Researcher: The target is an HPr domain-containing protein from Eubacteriales.

Target sequence: MISVKIRIDSVDKVKKFSSIITKENLNCELVEGVYILDAKSIMGIFSLDLTKPIQLNIHSDDKEILNKLQDFIVNE

Starting nanobody, numbered sequentially along the chain: QLQLVESGGGLVQAGGSMRLSCAASGSISSYLFGWHRQAPGKQRELVAAIYSGKALYDDSVKGRFTISRDNTKNTVYLQMNSLKVEDTAVYYCARFTYDSNDPDYWGQGTQVTVSS

Computed backbone of the complex, before any changes:
Amino acid sequence: MISVKIRIDSVDKVKKFSSIITKENLNCELVEGVYILDAKSIMGIFSLDLTKPIQLNIHSDDKEILNKLQDFIVNE
Amino acid sequence: QLQLVESGGGLVQAGGSMRLSCAASGSISSYLFGWHRQAPGKQRELVAAIYSGKALYDDSVKGRFTISRDNTKNTVYLQMNSLKVEDTAVYYCARFTYDSNDPDYWGQGTQVTVSS
């Protein structure tokens, strides 16, 4: 399982992120406190506080997927 | 059966302001609503969304547009300030469901034309 922090703080970023997740058919989830949400659900994404970095858990060992998500990944 | 009816569009000079309304025939309080726009020859694009008191915007409209809602009137609003010619489009109100990334109800649209 790969875990990273992402920032998707605009409608455009949410749409691009969602498109990548769907196109690659990734099994991943977003974590906010006790809430764990399927990253493919756009209504679920909009229920989160998108002004802050959000933890993304990717259920894959293929680290090449991080290259496709690099525009959203934050190191802080 | 939910019905969504947009109103408030028209002609406005660049730099001007306009407020769109989306009247729903039923409760809006538990749903994600979005304002989309479609410019001539382009695809419909989501520009603002509101869910549970939280709003999110496309970068092209951030700081100029404000989405809001009044649950007692079952109405969603889009306040558009500092309008630009590139904001010219048909604006659609739409509702999302949890289990689909596409809206399940759309309004008929209202034309906004920004003249230079």
């Amino acid at each position: 399982m790969i875990s990273v922090k992402i920032r998707i703080d605009s409608v455009d970023k949410v749409k691009k992120f969602s498109s990548i997740i769907t196109k690659e058919n990734l099994n991943c989830e977003l974590v906010e406190g006790v809430y764990i949400l399927d990253a493919k659900s756009i209504m679920g994404i909009f229920s989160l506080d998108l002004t802050k970095p959000i933890q993304l858990n990717i259920h894959s060992d293929d680290k090449e997927i991080l290259n496709k998500l690099q525009d959203f990944i934050v190191n802080e | 059966q939910l019905q969504l009816v947009e109103s408030g569009g028209g002609l406005v000079q660049a730099g001007g302001s306009m407020r769109l309304s989306c009247a729903a025939s039923g409760s809006i309080s538990s749903y994600l609503f979005g304002w989309h726009r479609q410019a001539p020859g382009k695809q419909r694009e989501l520009v603002a969304a509101i869910y549970s008191g939280k709003a999110l915007y496309d970068d092209s409209v951030k700081g100029r547009f404000t989405i809001s809602r009044d649950n007692t009137k079952n109405t969603v609003y889009l306040q558009m300030n500092s309008l630009k010619v590139e904001d010219t489009a048909v604006y659609y109100c739409a509702r999302f469901t949890y289990d689909s990334n596409d809206p399940d109800y759309w309004g008929q649209g209202t034309q906004v034309t920004v003249s230079s």

All structures and binding effects here are a prediction model's presumably reasonable guesses, not measurements.

What does N101M in the binder's CDR3 do?

Modeller: Predicted binding is improved. Asn101 hydrogen-bonds to the backbone of the target's Lys40 and Ile42 and rests against Ile42. Methionine gives up those bonds and lies against the target's Lys15, Ile42 and Phe46, a largely nonpolar patch that probably suits a flexible hydrophobic side chain. This variant becomes the parent sequence.

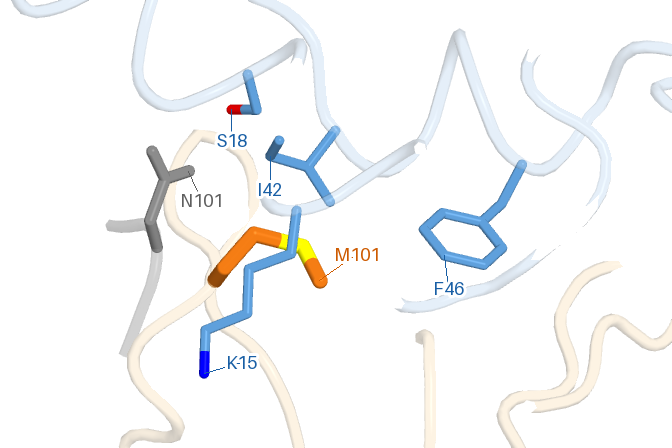
N101M near target Lys15, Ser18, Ile42 and Phe46, with the old binder laid onto the new pose, the old side chain gray, the new one orange and target residues blue. Here and below, any dashes link polar atoms that lie close in one sampled model; only those that persist from model to model count as bonds in the text.

Researcher: What about Y57F in CDR2?

Modeller: Predicted binding is essentially unchanged, so Tyr57 stays. Either residue makes a backbone-to-backbone hydrogen bond with the target's Val11, which does not involve the tyrosine hydroxyl.

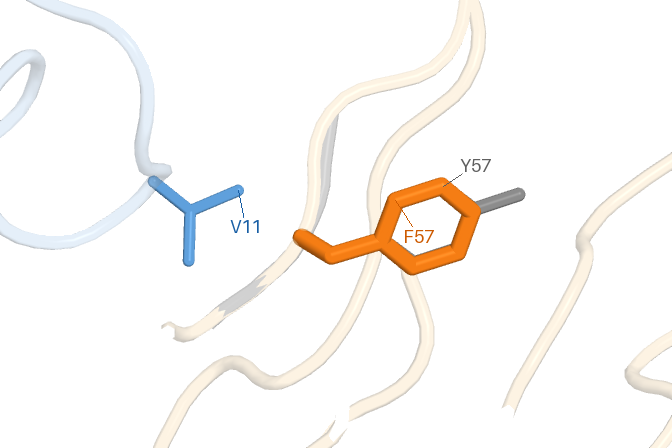
Y57F beside target Val11.

Researcher: And Y51L, also in CDR2?

Modeller: This change is expected to enhance affinity. Tyr51 touches the target's Met43, Phe46 and Ser47, while leucine keeps just the hydrophobic partners, Met43 and Phe46. In CDR3, Asp99 takes over from Tyr98 in hydrogen-bonding to the target's Ser41 and gains a bond to the Ile42 backbone. The smaller side chain may let the loops settle more favorably. Leu51 joins the parent sequence.

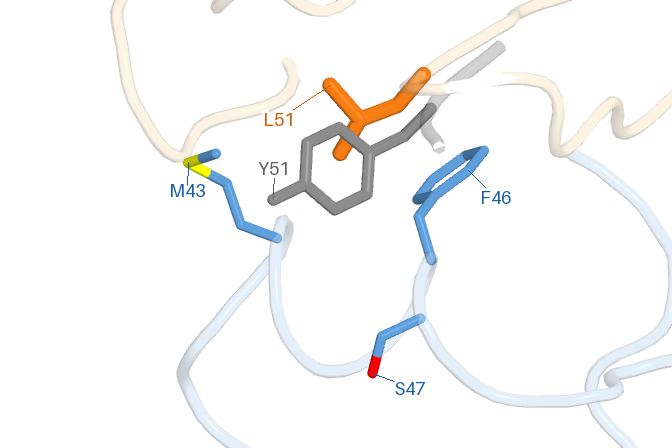
Y51L with target Met43, Phe46 and Ser47.

Researcher: How does S100T in CDR3 fare?

Modeller: It leaves predicted binding about the same. Serine and threonine both only graze the target's Ile42, so the added methyl group finds little to do. Ser100 is retained.

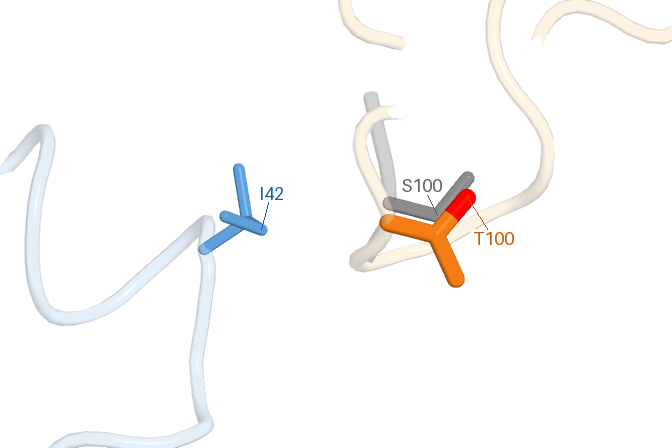
S100T next to target Ile42.

Researcher: Suppose CDR3 takes Y98L, D99I and M101W together.

Modeller: Predicted binding is greatly reduced, and the variant is dropped. Leu98 loses the tyrosine's contact with the target's Met43. Ile99 merely brushes Ile42, where aspartate hydrogen-bonds to Ser41 and the backbone of Ile42 and Met43. Trp101 keeps the methionine's partners and adds the target's Phe46 and a hydrogen bond to Ser18. Losing the aspartate's bonds may outweigh that gain, but the three effects cannot be separated.

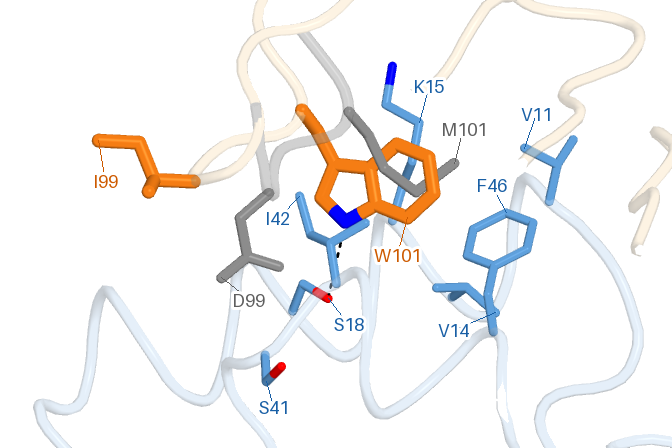
M101W and D99I among target Val14, Lys15, Ser18, Ser41, Ile42 and Phe46.

Researcher: What happens with L56K in CDR2?

Modeller: It is predicted to diminish binding sharply. Leu56 nestles among the target's Asp9, Ser10, Val11, Val14, Phe46 and Leu50. Lysine keeps Val11, Phe46 and Leu50 and hydrogen-bonds to the Leu48 backbone, but loses the rest. Placing a charge in such nonpolar surroundings probably costs more than that bond returns. Leu56 stays.

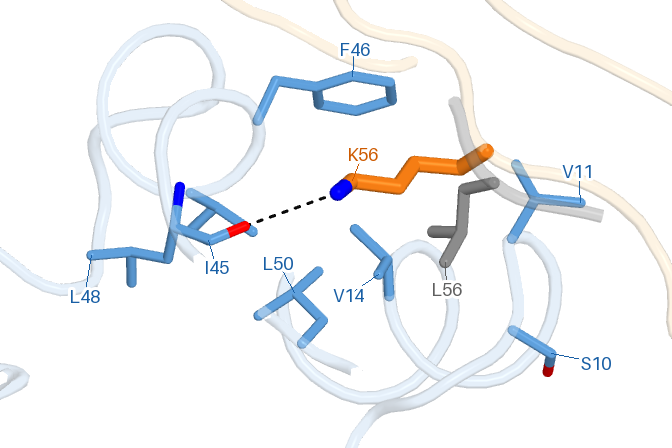
L56K amid target Ser10, Val11, Val14, Phe46, Leu48 and Leu50.

Researcher: What does D99S do in CDR3?

Modeller: Predicted binding is reduced, so Asp99 remains. Serine only skims the target's Lys40 and Ile42, losing the hydrogen bonds to Ser41 and the Ile42 and Met43 backbone. Those last two residues begin a helix, where exposed backbone NH groups welcome a carboxylate. Serine is presumably a poor substitute because it is shorter and uncharged.

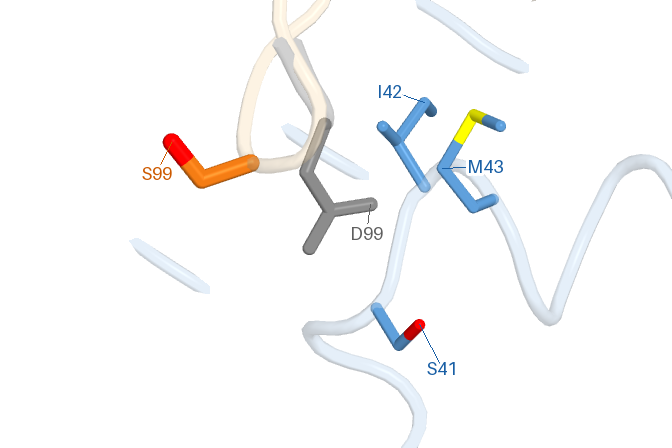
D99S by target Ser41, Ile42 and Met43.

Researcher: How about K54R in CDR2 with F96W and D99Y in CDR3?

Modeller: The combination is expected to reduce affinity greatly and is not kept. Arg54 trades the lysine's contact with the target's Phe46 for Leu48 and a salt bridge to Asp49. Trp96 reaches the target's Ile42, where phenylalanine has no stable partner. Tyr99, however, keeps none of the aspartate's contacts, and binder Met101 loses the target's Val14 and Lys15. A cost at position 99 would agree with D99S, though the other changes may contribute.

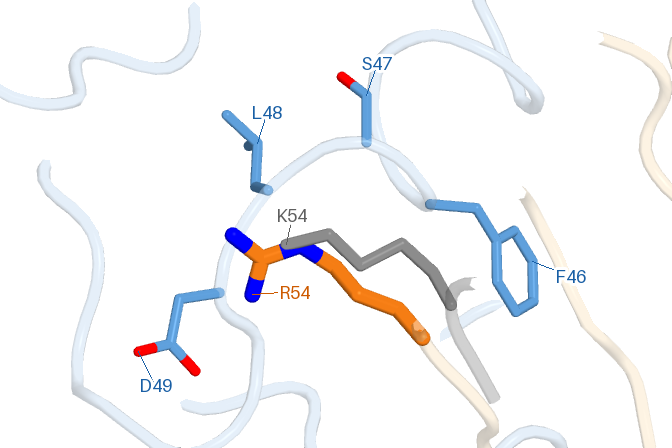
K54R with target Phe46, Ser47, Leu48 and Asp49.

Researcher: And L51K in CDR2?

Modeller: Predicted binding is much reduced. Like leucine, lysine lies against the target's Met43 and Phe46, and it adds a hydrogen bond to Ser47. But binder Asp99 loses its bonds to the target's Ser41 and Ile42. A charge beside this hydrophobic pair may be unfavorable and may unsettle CDR3. The parent sequence keeps Leu51.

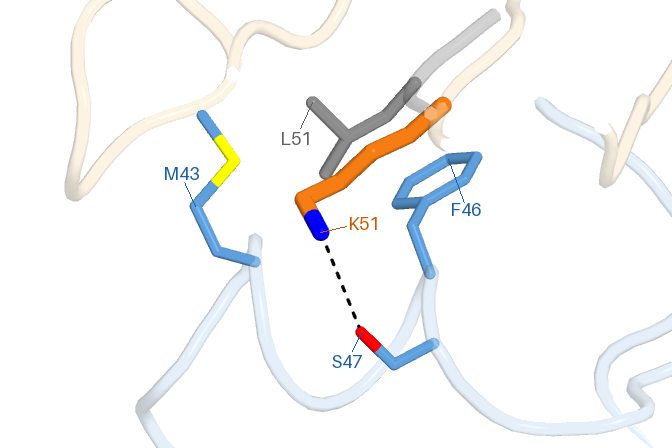
L51K alongside target Met43, Phe46 and Ser47.

Researcher: What comes of L56Y in CDR2 plus Y98I and D99Y in CDR3?

Modeller: Together they are predicted to diminish binding severely, so none is adopted. Tyr56 retains the target's Phe46 and Leu50 and bonds to the Leu48 backbone, but loses Asp9, Ser10, Val11 and Val14. Ile98 keeps the Met43 contact and adds backbone hydrogen bonds to the target's Ile42 and Met43, while Tyr99 leans on Lys40 and Ser41 without the aspartate's bonds. Both 56 and 99 are plausible sources of the loss.

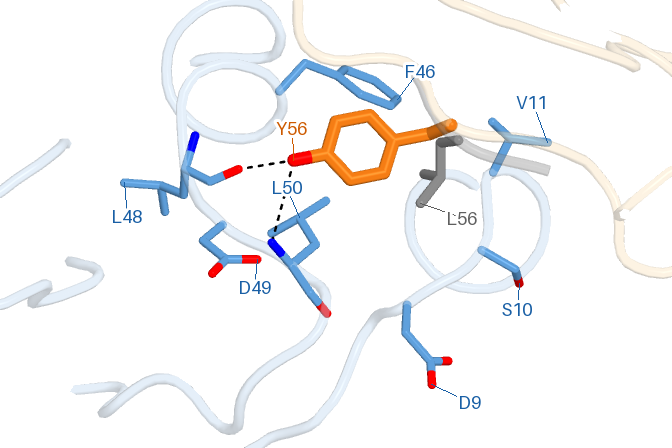
L56Y near target Asp9, Ser10, Val11, Phe46, Leu48 and Leu50.

Researcher: What about Y98F alone?

Modeller: Expected affinity hardly moves, and Tyr98 stays. Either ring rests on the target's Met43, so the hydroxyl appears dispensable.

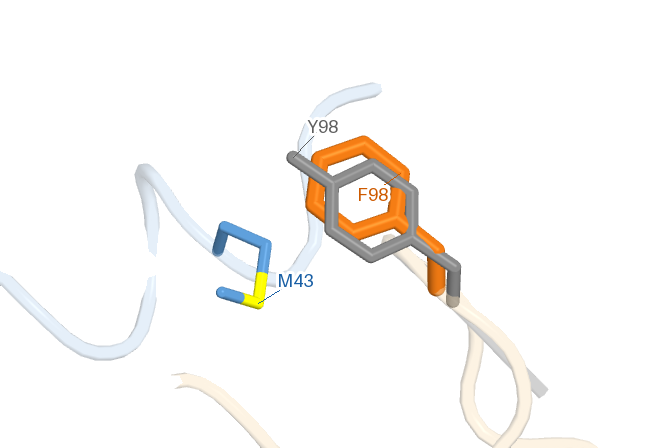
Y98F beside target Met43.

Researcher: Back in CDR2, what does K54N do?

Modeller: Predicted binding is about unchanged. Lysine's contact with the target's Phe46 gives way to a hydrogen bond with that residue's backbone, apparently an even trade. Lys54 is retained.

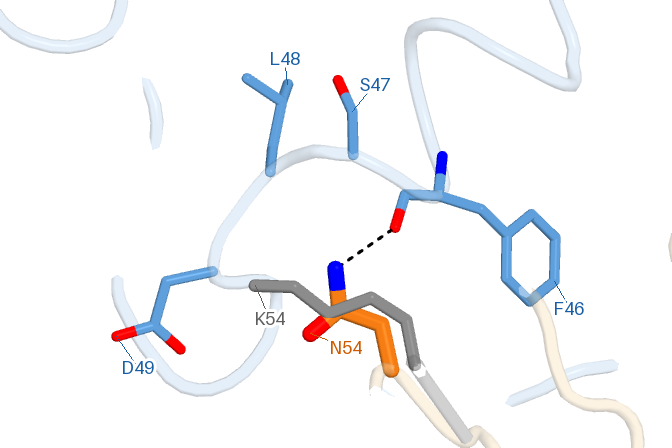
K54N near target Phe46, Ser47, Leu48 and Asp49.

Researcher: And K54R by itself?

Modeller: It has no clear effect on predicted binding and is not carried forward. Arginine keeps the contact with the target's Phe46 and extends to Leu48 and Asp49, with no evident benefit. This suggests that the large loss with K54R, F96W and D99Y does not come from arginine alone.

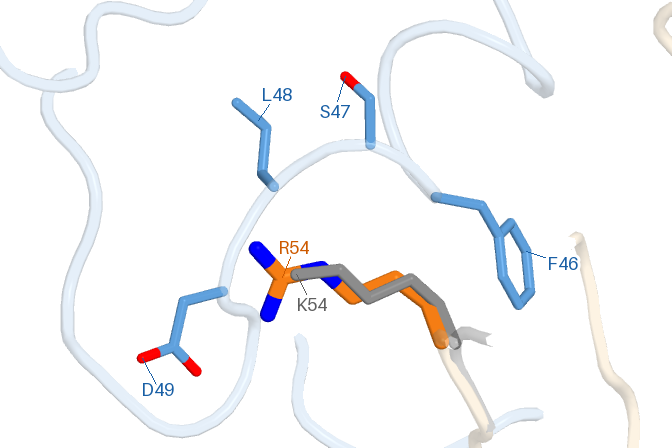
K54R beside target Phe46, Ser47, Leu48 and Asp49.

Researcher: How does L56G turn out?

Modeller: It is expected to reduce affinity drastically. The binder can no longer be placed reliably on the target, so there are no new contacts to interpret. Glycine removes the side chain that sits among the target's Val11, Val14, Phe46 and Leu50, which suggests that Leu56 is an anchor. It stays.

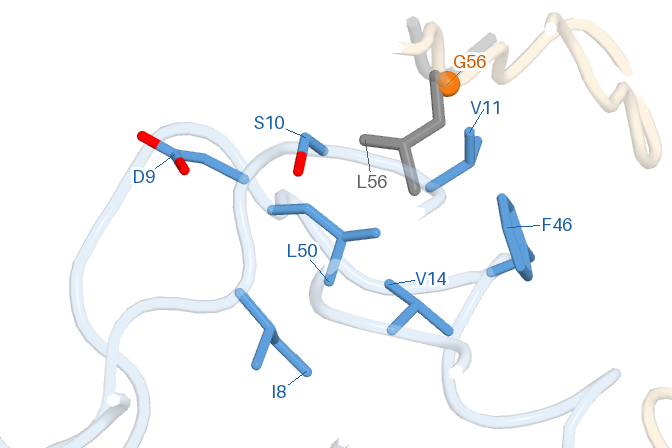
L56G with target Asp9, Ser10, Val11, Val14, Phe46 and Leu50.

Researcher: What about D102E in CDR3?

Modeller: Predicted binding holds steady. Neither acidic side chain has a lasting contact with the target, and the parent sequence keeps Asp102.

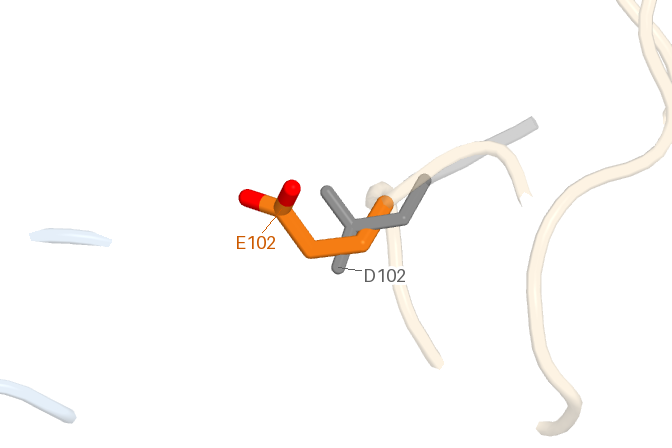
D102E, with no target residue close enough to be drawn.

Researcher: And S100L in the same loop?

Modeller: Predicted binding is strongly reduced. Where serine only grazes the target's Ile42, leucine engages Val14, Lys15, Ile42 and Phe46, much the same patch that binder Met101 uses in the parent sequence. Meanwhile binder Tyr98 loses the target's Met43, and Asp99 loses Ser41. The loop may rearrange to bury the leucine at the expense of more useful interactions. Ser100 remains.

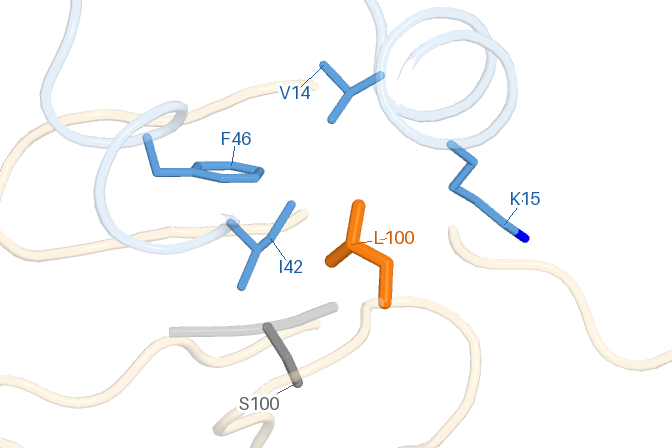
S100L near target Val14, Lys15, Ile42 and Phe46, with the old binder laid onto the new pose.

Researcher: What happens with D58I in CDR2 plus T97K and Y98L in CDR3?

Modeller: This variant is predicted to boost binding and becomes the parent sequence. Asp58 only brushes the target's Val11, whereas Ile58 sits against Asp12. Position 97 has no stable contact before or after, and Leu98 gives up the target's Met43. Elsewhere, binder Lys54 gains a hydrogen bond to the target's Phe46 backbone, Leu56 loses the target's Asp9 and Ser10, and Asp99 loses its bond to Ser41. Asp58 lies near Asp12 in the starting design, so relief of charge repulsion is one possible reason, but no variant isolates any of the three changes.

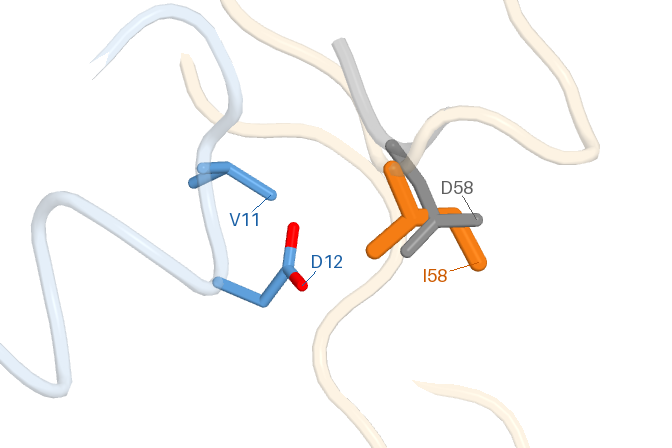
D58I with target Val11 and Asp12.

Researcher: What does L56I do on that background?

Modeller: It is expected to reduce affinity greatly, so Leu56 stays. Isoleucine keeps the target's Val11, Val14 and Phe46 and adds Ser10, but loses Leu50. Binder Lys54 also loses its bond to the Phe46 backbone, and Ile58 shifts from the target's Asp12 to Val11. Since the two isomers are similarly hydrophobic, shape probably matters: isoleucine branches closer to the backbone.

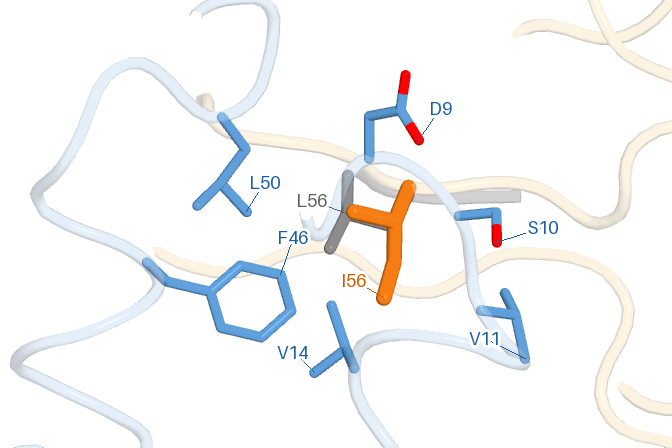
L56I among target Asp9, Ser10, Val11, Val14, Phe46 and Leu50.

Researcher: How about S30G in CDR1, K54R in CDR2 and M101N in CDR3?

Modeller: Predicted binding is sharply reduced, and the variant is set aside. Gly30 just skims the target's Met43, where serine has no steady partner. Arg54 exchanges backbone bonds to the target's Phe46 and Leu48 for one to Ser47. Asn101 recovers its bonds to the Lys40 and Ile42 backbone but leaves Val14 and Lys15, and binder Asp99 loses its bonds to the target's Ile42 and Met43. Undoing N101M is a likely contributor, though its share is uncertain.

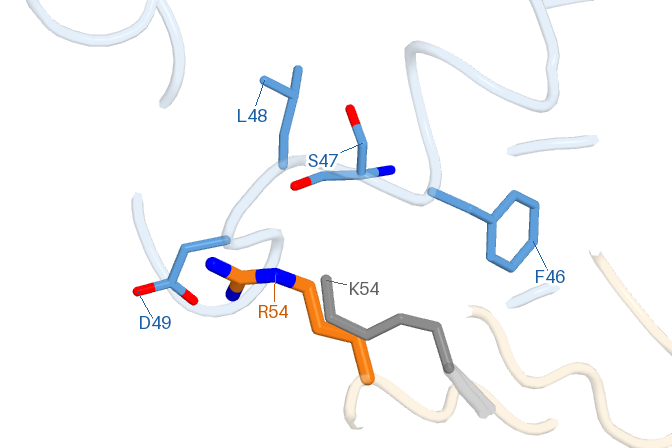
K54R next to target Phe46, Ser47, Leu48 and Asp49.

Researcher: Which design comes out best overall?

Modeller: The one carrying Y51L, D58I, T97K, Y98L and N101M. Its predicted binding is greatly improved over the start, and its interface is modelled with confidence.

Its sequence: QLQLVESGGGLVQAGGSMRLSCAASGSISSYLFGWHRQAPGKQRELVAAILSGKALYIDSVKGRFTISRDNTKNTVYLQMNSLKVEDTAVYYCARFKLDSMDPDYWGQGTQVTVSS

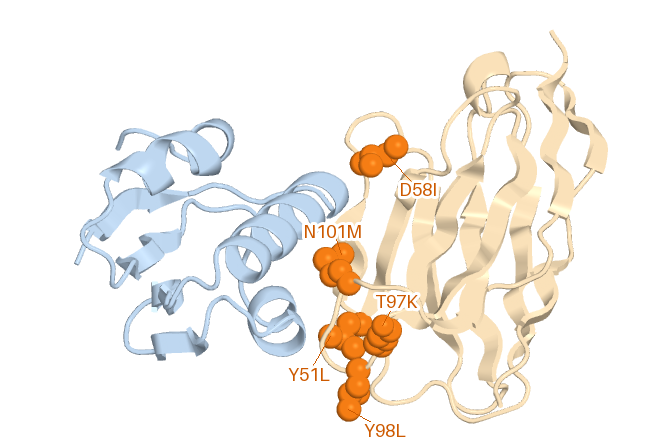
The whole final complex, with the target pale blue, the binder pale orange and side chains that differ from the start as orange spheres.

Researcher: So what does this target want from a binder?

Modeller: The predictions favor well-fitted nonpolar side chains over the target's Val11, Val14, Ile42, Met43, Phe46 and Leu50. On the binder, that means leucine at 56, leucine rather than tyrosine or lysine at 51, and methionine rather than asparagine at 101. They also favor aspartate at 99, bonding to the target backbone at Ile42 and Met43. Position 57 contributes through its backbone and accepts either tyrosine or phenylalanine. Ile58, Lys97 and Leu98 are supported only as a set, while 54 tolerates asparagine or arginine and 102 tolerates glutamate.

They argue against lysine at 51 or 56, glycine or even isoleucine at 56, replacing Asp99, and leucine in place of a small residue at 100. Extra contacts alone do not raise predicted affinity: several variants gain them while disturbing Leu56 or Asp99 and fare far worse.